The target is an SgcJ/EcaC family oxidoreductase from a Gemmatimonadales bacterium.

Target sequence: MAGLRRVSMLGIMVFAMSGACRPKDGPPPDQSAPSGLSPADEARIRSVDSAFMAAANAGDAEAVAAVYADDGALLAPNLPPQKGRDAIKAFWGGFLDVYTVRFEVASDTIEGRGDLAYNQGRYRFSAVPKAKGAPGVADEGKFIEILRKQPDGSWKYVLDMYSSNLALQH

Starting design, a 65-residue minibinder: MFDLAMFSNLIKYLLGEDGKPRFKKKELKELREEAEELGDKMAENAVNVVELWAKEKYPEVFEEE

Co-folded model of the target and the binder:
């Protein structure tokens, strides 16, 4: 004789009572997840590169230096760090005084947390001497920039390191 | 390869605080000859570009006696 299976009301109550333990109210979200820049902060970080390109392409060394923090550093190959806006302006000014440039910057990875971020990407430029009679020059390479969010909500480069992809000429 | 860092440093060395050349024509010629003797193509190119630029901007540096 095949019996019907019956659900016990006692089994339901025991199951419900055993599930009454609840976790502590209000644990924070998993803080090990990739910290995100807000979409607005990511856009602001991308706009720092846009401002750099616009300033360099306009030949404006003062405006180029302004995208760096007051205590920022440019870490060029084969030179000591160029620390502070005055040194950074002089670095870019030397190049921009002699050449008209077309500078292109593209980000590959932007990540950050709070007021600190990095932007790793690629650069390319071509440059034509302002004086007639000499050929243009070009370079391409990669960079990493460390950025810090300023009190006014803007972002500035605090470290800017680059290196060429091209072999040295002998 | 164009070495941006070396070029910018060379310009900073050659120009005074007022943005005028700190060298005479003879000194620029000597720098070019040294670069050529060492086979330093980047230095040769940098000197050539600076000379052309300075000839247009500061022709008085290149006037003869």
């Amino acid at each position: 004789m095949a019996g019907l299976r019956r659900v016990s009301m006692l089994g339901i109550m025991v199951f419900a009572m055993s599930g009454a333990c609840r976790p502590k109210d209000g644990p924070p979200p998993d803080q090990s997840a990739p910290s995100g820049l807000s979409p607005a902060d990511e856009a602001r970080i991308r706009s720092v590169d846009s401002a750099f390109m616009a300033a360099a392409n306009a030949g404006d060394a003062e405006a180029v230096a302004a995208v760096y923090a007051d205590d920022g550093a440019l870490l060029a190959p084969n030179l000591p760090p160029q620390k502070g806006r005055d040194a950074i302006k002089a670095f870019w000014g030397g190049f921009l005084d002699v050449y008209t440039v077309r500078f292109e910057v593209a980000s590959d990875t932007i990540e950050g947390r709070g007021d600190l971020a990095y932007n790793q990407g690629r650069y390319r430029f071509s440059a034509v001497p302002k004086a007639k009679g000499a050929p243009g020059v070009a370079d391409e390479g990669k960079f990493i920039e460390i950025l810090r969010k300023q009190p006014d909500g803007s972002w500035k480069y605090v470290l800017d390191m680059y290196s060429s992809n091209l072999a040295l000429q002998h | 390869m164009f070495d941006l860092a070396m070029f910018s440093n060379l310009i900073k060395y050659l120009l005074g605080e007022d943005g005028k050349p700190r060298f005479k024509k003879k000194e620029l010629k000597e720098l070019r000859e040294e670069a050529e003797e060492l086979g330093d193509k980047m230095a040769e190119n940098a000197v050539n570009v600076v000379e052309l630029w300075a000839k247009e901007k500061y022709p008085e540096v290149f006037e003869e006696e």

The site is largely hydrophobic. A target helix presents F91, W92, F95 and V98 beside strand residues Y99, F125 and V137, with loops around L79, A131 and A167 bordering the patch. The binder meets it with its N-terminal loop, helix 1 and helix 3. All substitutions are in the binder, and residues numbered above 65 belong to the target. Every structure and effect described here is computationally predicted, not measured.

## Trial 1: V49A and W53F

The V49A/W53F variant shows far poorer predicted binding than the starting design. In helix 3, V49 rests against target Y99 and P129, while W53 covers V98 and hydrogen-bonds to the D97 backbone. Both replacements are smaller, so lost packing is a possible cause, but the variant cannot be placed reliably.

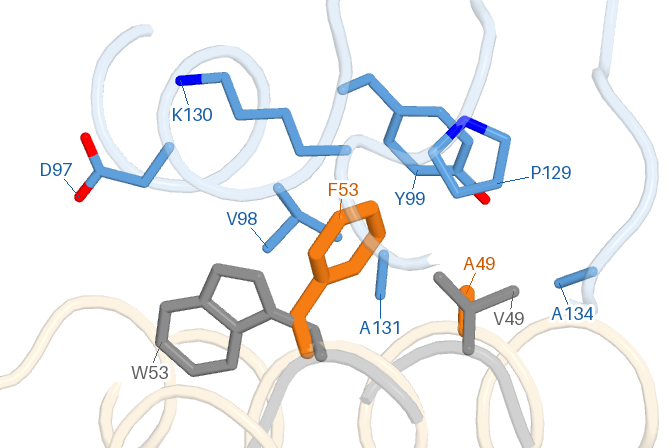
V49A and W53F overlaid on the earlier pose near target D97, V98, Y99 and P129, with old side chains gray, new ones orange and target residues blue. Only one of the repeated predictions is pictured each time, with dashes for its possible hydrogen bonds; the discussion ignores those that don't recur across predictions.

## Trial 2: S8N and I11L

With S8N and I11L, predicted binding comes out weaker than for the starting design. In helix 1, S8 touches target F91 and hydrogen-bonds to its backbone, and I11 lies against G94 and V98. Both substitutions alter shape while keeping similar chemistry, and with the new pose uncertain, the cause is unresolved.

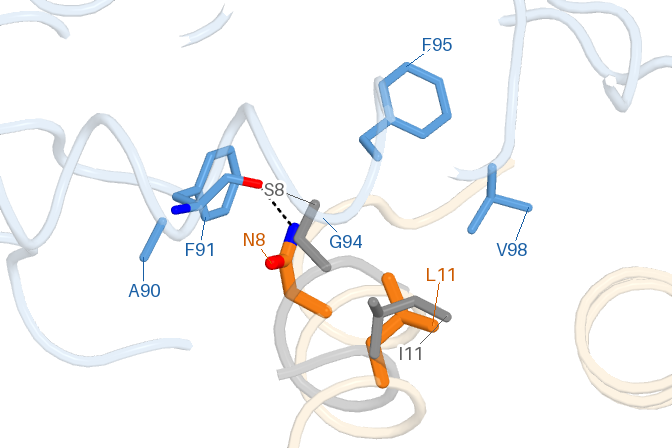
S8N and I11L beside target F91, G94, F95 and V98.

## Trial 3: A5L and N9V

The predicted consequence of A5L and N9V is greatly weakened binding. Both original helix 1 residues touch target L79, and A5 also meets F91. No dependable pose emerges. Although both replacements are hydrophobic, leucine may need more room than position 5 offers, and valine is a poor helix former.

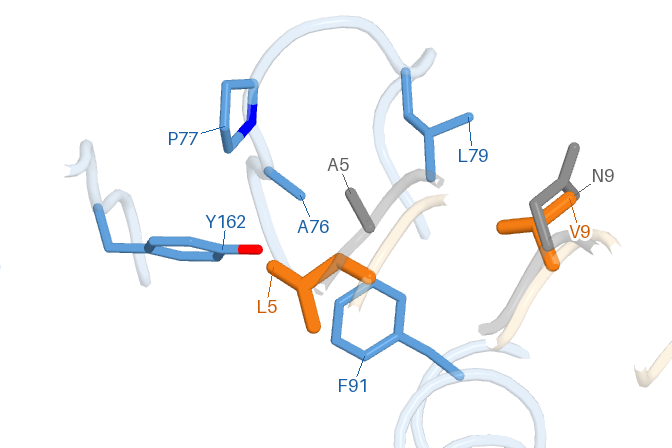
A5L and N9V overlaid on the earlier pose near target L79 and F91.

## Trial 4: A5D and F7I

The A5D/F7I pair is predicted to be strongly destabilizing for binding. Aspartate would bring a charge to where A5 meets target L79 and F91, while isoleucine removes a ring lying against F95, V98 and Y99. Either could hurt on this nonpolar surface, though the new contacts are unknown.

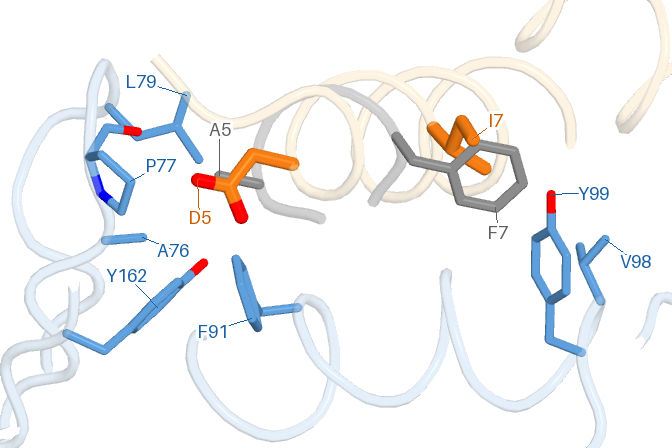
A5D and F7I overlaid on the earlier pose near target L79, F91, V98 and Y99.

## Trial 5: V49N and E56N

Prediction places V49N with E56N far below the starting design, without a reliable pose. V49N puts a polar amide at a hydrophobic contact with target Y99 and P129. E56N shortens a side chain that touches A131 and hydrogen-bonds to the K132 backbone, so helix 3 may lose two supports at once.

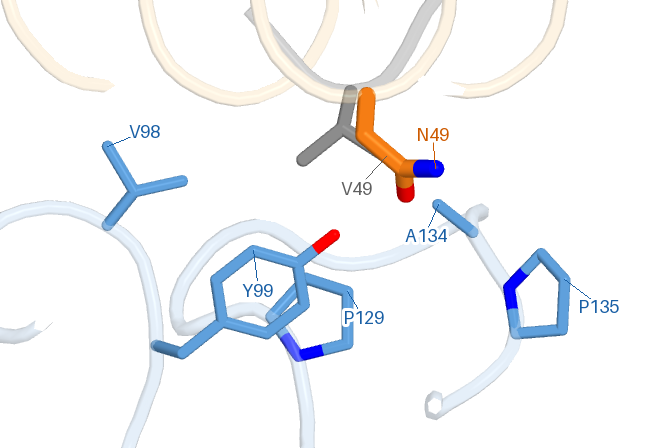
V49N overlaid on the earlier pose near target Y99 and P129.

## Trial 6: F2E and K12R

The F2E/K12R variant shows much poorer predicted binding. F2, in the N-terminal loop, nestles among target F95, Y99, F125 and V137, whereas K12 only grazes Q82 and A90. A carboxylate in that hydrophobic pocket is the likelier problem, although there is no trustworthy pose to check.

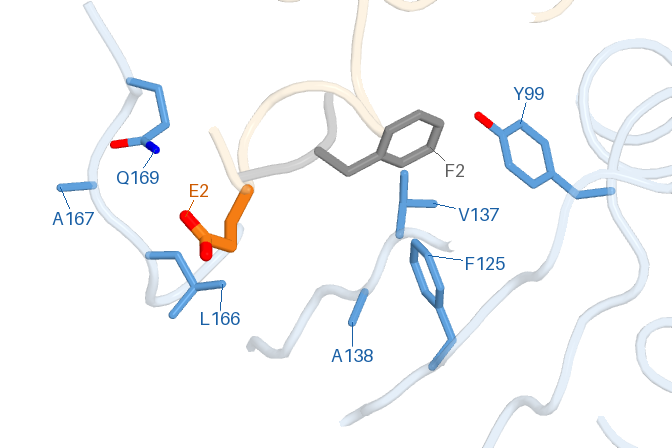
F2E overlaid on the earlier pose near target Y99, F125 and V137.

## Trial 7: L4W and F7N

With L4W and F7N, modelled binding comes out far weaker than for the starting design, and the placement is uncertain. L4 fits among target F91, W92, F95 and F125, where tryptophan may be too bulky. Asparagine also removes the aromatic surface that F7 lays against F95, V98 and Y99.

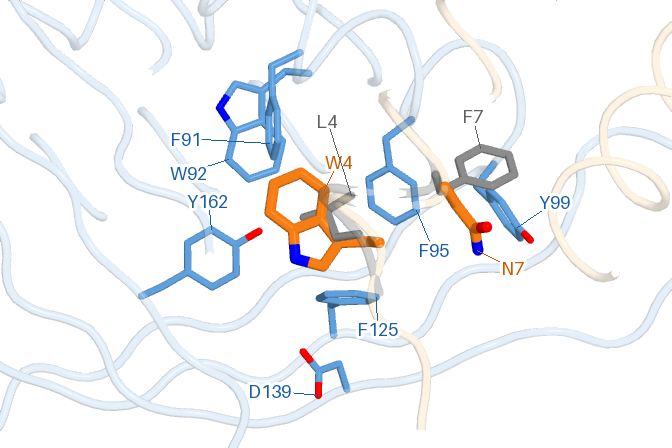
L4W and F7N overlaid on the earlier pose near target F91, W92, F95 and Y99.

## Trial 8: S8L and L52E

S8L and L52E together lead to sharply weakened predicted binding. Leucine cannot reproduce the side-chain hydrogen bond from S8 to the target F91 backbone, and glutamate puts a charge where L52 meets G133 and A134. Both are plausible mismatches, but the new contacts cannot be resolved.

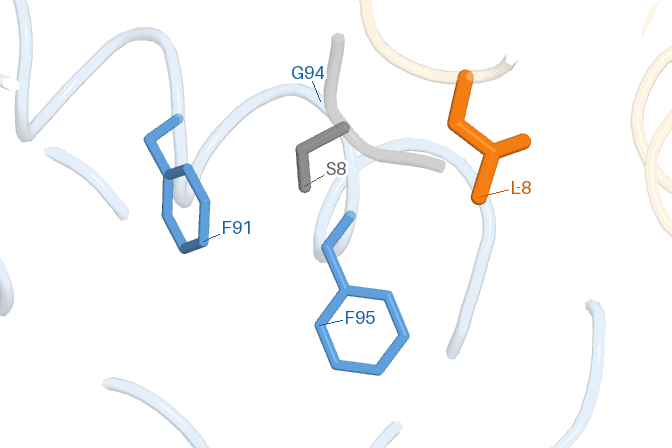
S8L overlaid on the earlier pose near target F91, G94 and F95.

## Trial 9: F2D and G39A

For F2D with G39A, the computed verdict is strong destabilization of binding. G39, in a binder loop, only brushes target H170, while F2 fills the pocket by F125 and V137. No clear pose results, but a second loss with an acid at position 2 suggests that the pocket disfavors negative charge. The start remains the best design so far.

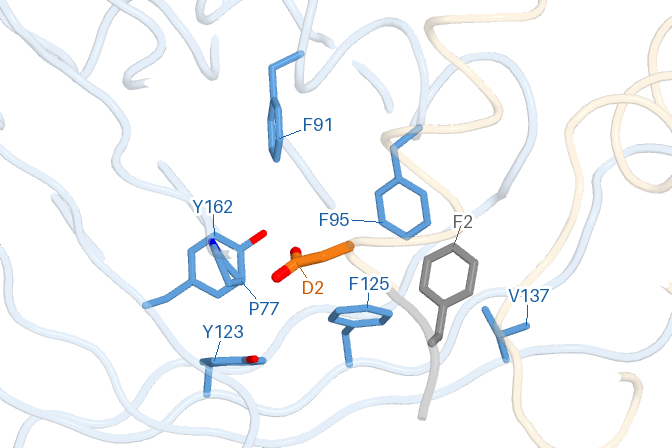
F2D overlaid on the earlier pose near target F95, F125 and V137.

## Trial 10: L4I and A5G

Prediction places L4I with A5G above the starting design, and both are carried forward. I4 keeps leucine's contacts with target F91, W92, F95 and F125, while G5 only skims L79 and F91, where alanine had rested. Binder N9 also leaves L79.

New hydrogen bonds join the backbones of binder M1 and target A167, binder D3 and target N78, and binder S8 and the target F95 backbone. Different branching at position 4 and one less methyl at position 5 may let the segment settle within reach of these partners, though neither substitution can be credited alone.

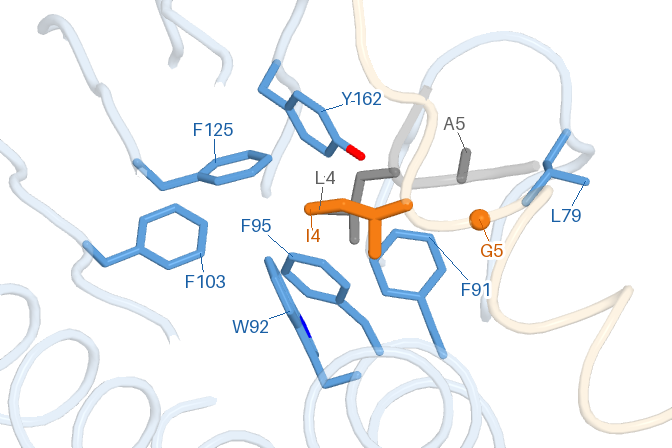
L4I and A5G beside target L79, F91, W92, F95 and F125.

## Trial 11: S8N and L52A

The S8N/L52A variant shows essentially unchanged predicted binding and is not adopted. N8 keeps serine's hydrogen bonds to the target F91 and F95 backbones and leans on G94 instead of F91. Position 52 shifts from G133 and A134 to A131 and G133. Binder V49 gains contact with V98, but I4, F7 and I11 lose F125, F95 and V98 respectively, so the changes may roughly cancel.

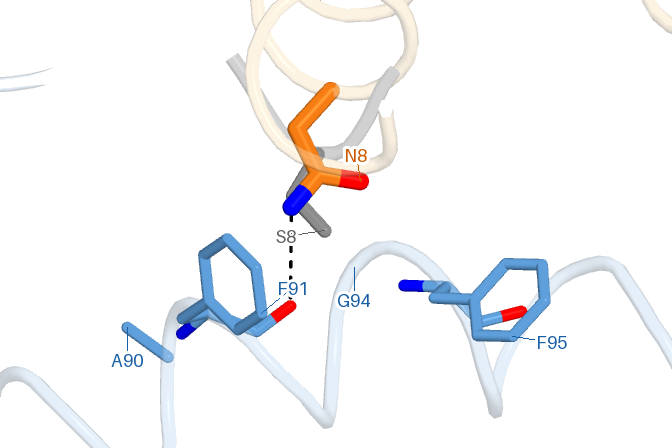
S8N beside target F91, G94 and F95.

## Trial 12: M6F and S8N

With M6F and S8N, predicted binding comes out far weaker than for the best design so far, with no settled pose. Since N8 can preserve serine's bonds to the target backbone, suspicion falls on M6F. M6 hardly reaches target N78, so lost contacts explain little, but a rigid ring might crowd that loop.

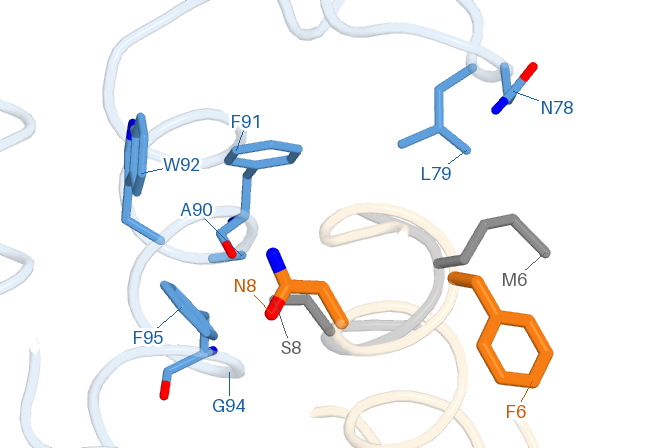
M6F and S8N overlaid on the earlier pose near target N78, L79, F91 and F95.

## Trial 13: F7V and S8N

The expected consequence of F7V and S8N is greatly weakened binding. The new contacts are uncertain, but valine probably cannot span target F95, V98 and Y99 as F7 does. S8N is tolerated in trial 11, whereas every pair replacing F7 has fared badly, which points to the missing ring.

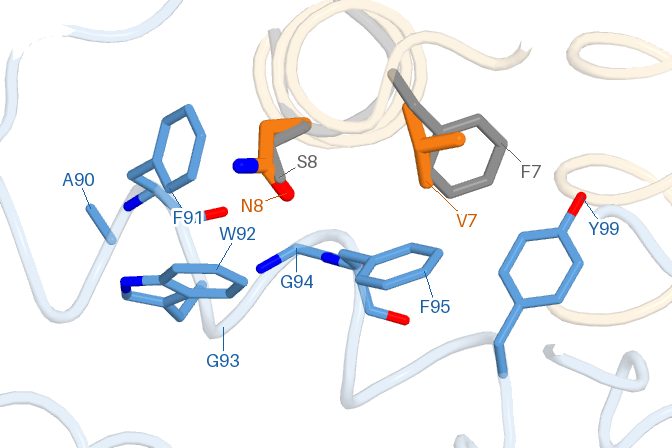
F7V and S8N overlaid on the earlier pose near target F91, F95 and Y99.

## Trial 14: F2Y and G5W

F2Y with G5W is modelled as strongly destabilizing for binding. Tyrosine adds a hydroxyl where F2 meets target F95, Y99, F125 and V137, and tryptophan adds great bulk where G5 skims L79 and F91. Crowding at position 5 would fit trial 3, but the pose is unreliable and either substitution could contribute.

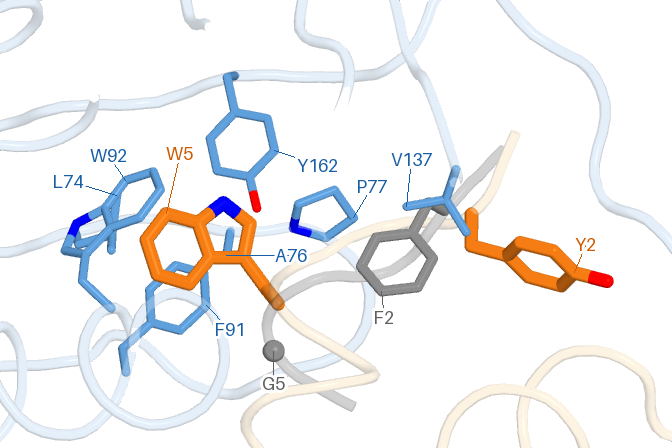
F2Y and G5W overlaid on the earlier pose near target P77, F91, V137 and Y162.

## Trial 15: K12V and L52Q

Prediction ranks K12V with L52Q far below the best design so far. K12 has no persistent target contact, and L52 lies against the target loop at G133. Valine might weaken helix 1, or glutamine might suit that loop poorly, but no credible pose emerges and the old contacts do not explain so large a loss.

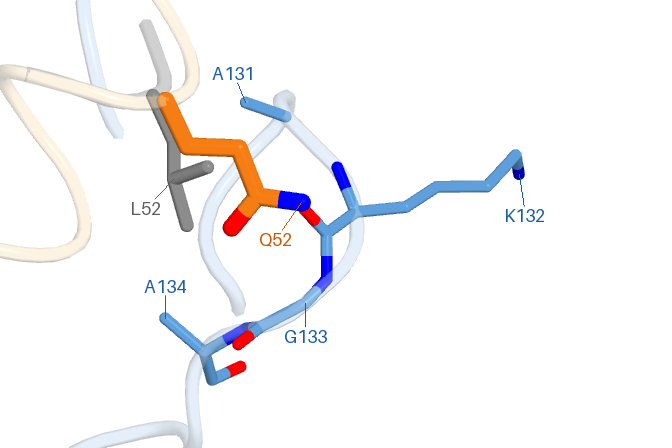
L52Q overlaid on the earlier pose near target A131, K132, G133 and A134.

## Trial 16: I4L and K12R

The I4L/K12R variant shows poorer predicted binding than the best design so far. Leucine keeps target F91, W92 and F95 but loses F125. Unlike lysine, R12 engages the target, touching A90 and hydrogen-bonding to Q82 and the A87 backbone. Binder M6 and N9 also gain contact with N78 and L79 respectively.

However, binder M1 leaves target S164, and the M1–A167 and S8–F95 hydrogen bonds disappear. This suggests that isoleucine helps seat the N-terminal segment, and that added peripheral contacts do not compensate for disturbing it.

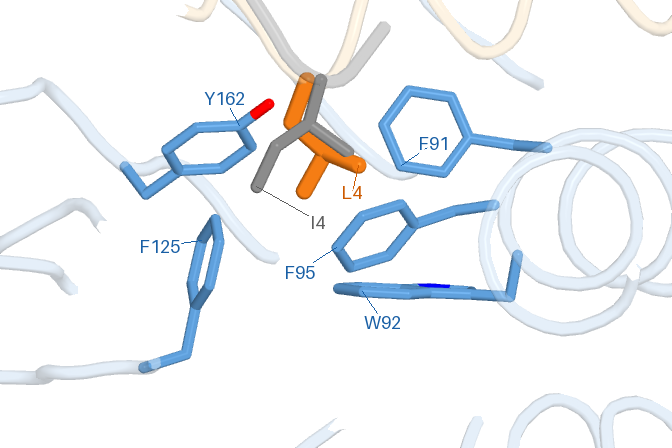
I4L, with the old binder overlaid on the new pose, near target F91, W92, F95 and F125.

## Trial 17: E36K and W53M

With E36K and W53M, predicted binding comes out stronger than for the best design so far, and both are carried forward. Position 36, in helix 2, has no lasting target contact before or after. M53 gives up tryptophan's packing against target D97 and V98 and its hydrogen bond to the D97 backbone, and only brushes V98 and A131.

Elsewhere, binder F2 gains packing and a hydrogen bond from its backbone to target D139, and M6 reaches L79, while the M1–L166, F2–Y99 and S8–F91 packing contacts lapse. A smaller residue 53 may allow a better overall seating, but the contacts give no clear explanation, and the charge reversal at position 36 may also matter.

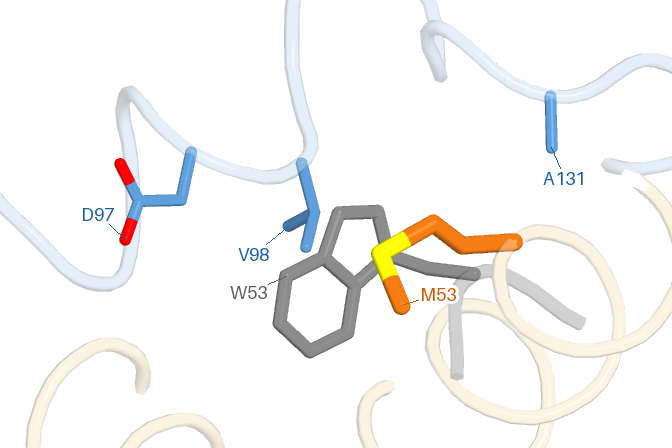
W53M beside target D97, V98 and A131.

## Trial 18: S8N and L52A

The predicted consequence of S8N and L52A is now strengthened binding, and both are kept. Like serine, N8 touches target G94 and hydrogen-bonds to the F91 and F95 backbones. A52 meets A131 and G133, where leucine met K132, G133 and A134. Binder M1 regains L166 and F2 regains Y99, while F2–D139, M6–L79 and F7–F95 packing is lost.

The same pair is neutral in trial 11, so its benefit depends on E36K, W53M or both. Smaller neighbors at positions 52 and 53 may together fit the target loop better.

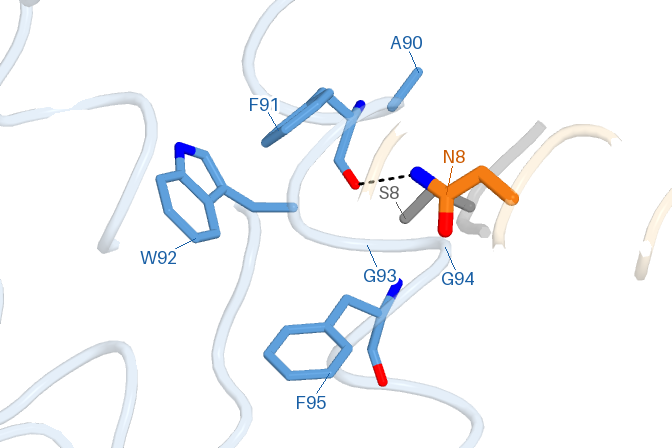
S8N beside target F91, W92, G94 and F95.

## What the target wants

The best design overall comes from trial 18 and carries L4I, A5G, S8N, E36K, L52A and W53M. Its predicted binding is far better than that of the start, and its interface is modelled with confidence.

Final sequence: MFDIGMFNNLIKYLLGEDGKPRFKKKELKELREEAKELGDKMAENAVNVVEAMAKEKYPEVFEEE

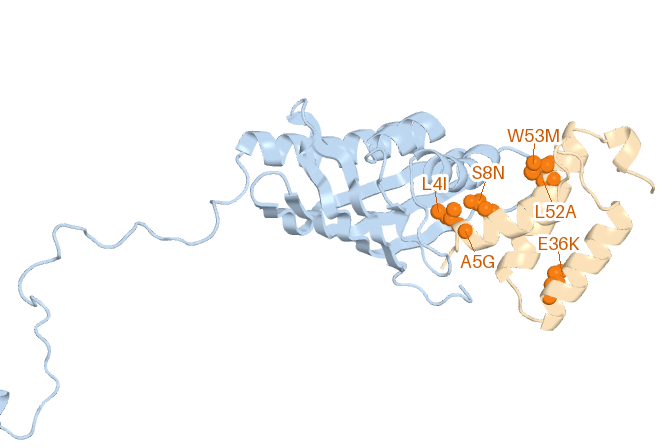
The whole final complex, with the target pale blue, the binder pale orange and side chains that differ from the start as orange spheres.

The predictions favor an interface carried by the binder's N-terminal loop and helix 1, although paired substitutions make each positional preference an inference. Phenylalanine at position 2 fills the pocket of target F95, Y99, F125 and V137. Isoleucine at 4 meets F91, W92 and F95, and phenylalanine at 7 covers V98 and Y99. Position 5 does best as glycine alongside I4, and position 8 suits a small hydrogen-bond donor, asparagine or serine, facing the target helix backbone. Binder M1 and D3 secure the edge through hydrogen bonds to target A167 and N78.

On helix 3, the predictions favor alanine at 52 with methionine at 53, in a design that also carries K36 and retains V49. Polar N45 and E56 supply hydrogen bonds to target Y99 and the K132 backbone respectively.

The predictions disfavor acidic residues at binder positions 2 and 5, added bulk at 4, 5 and 6, loss of the ring at 7, a hydrophobic residue at 8 and long polar residues at 52. They reward a close fit to the aromatic patch, framed by hydrogen bonds, more than larger side chains or extra contacts at the rim.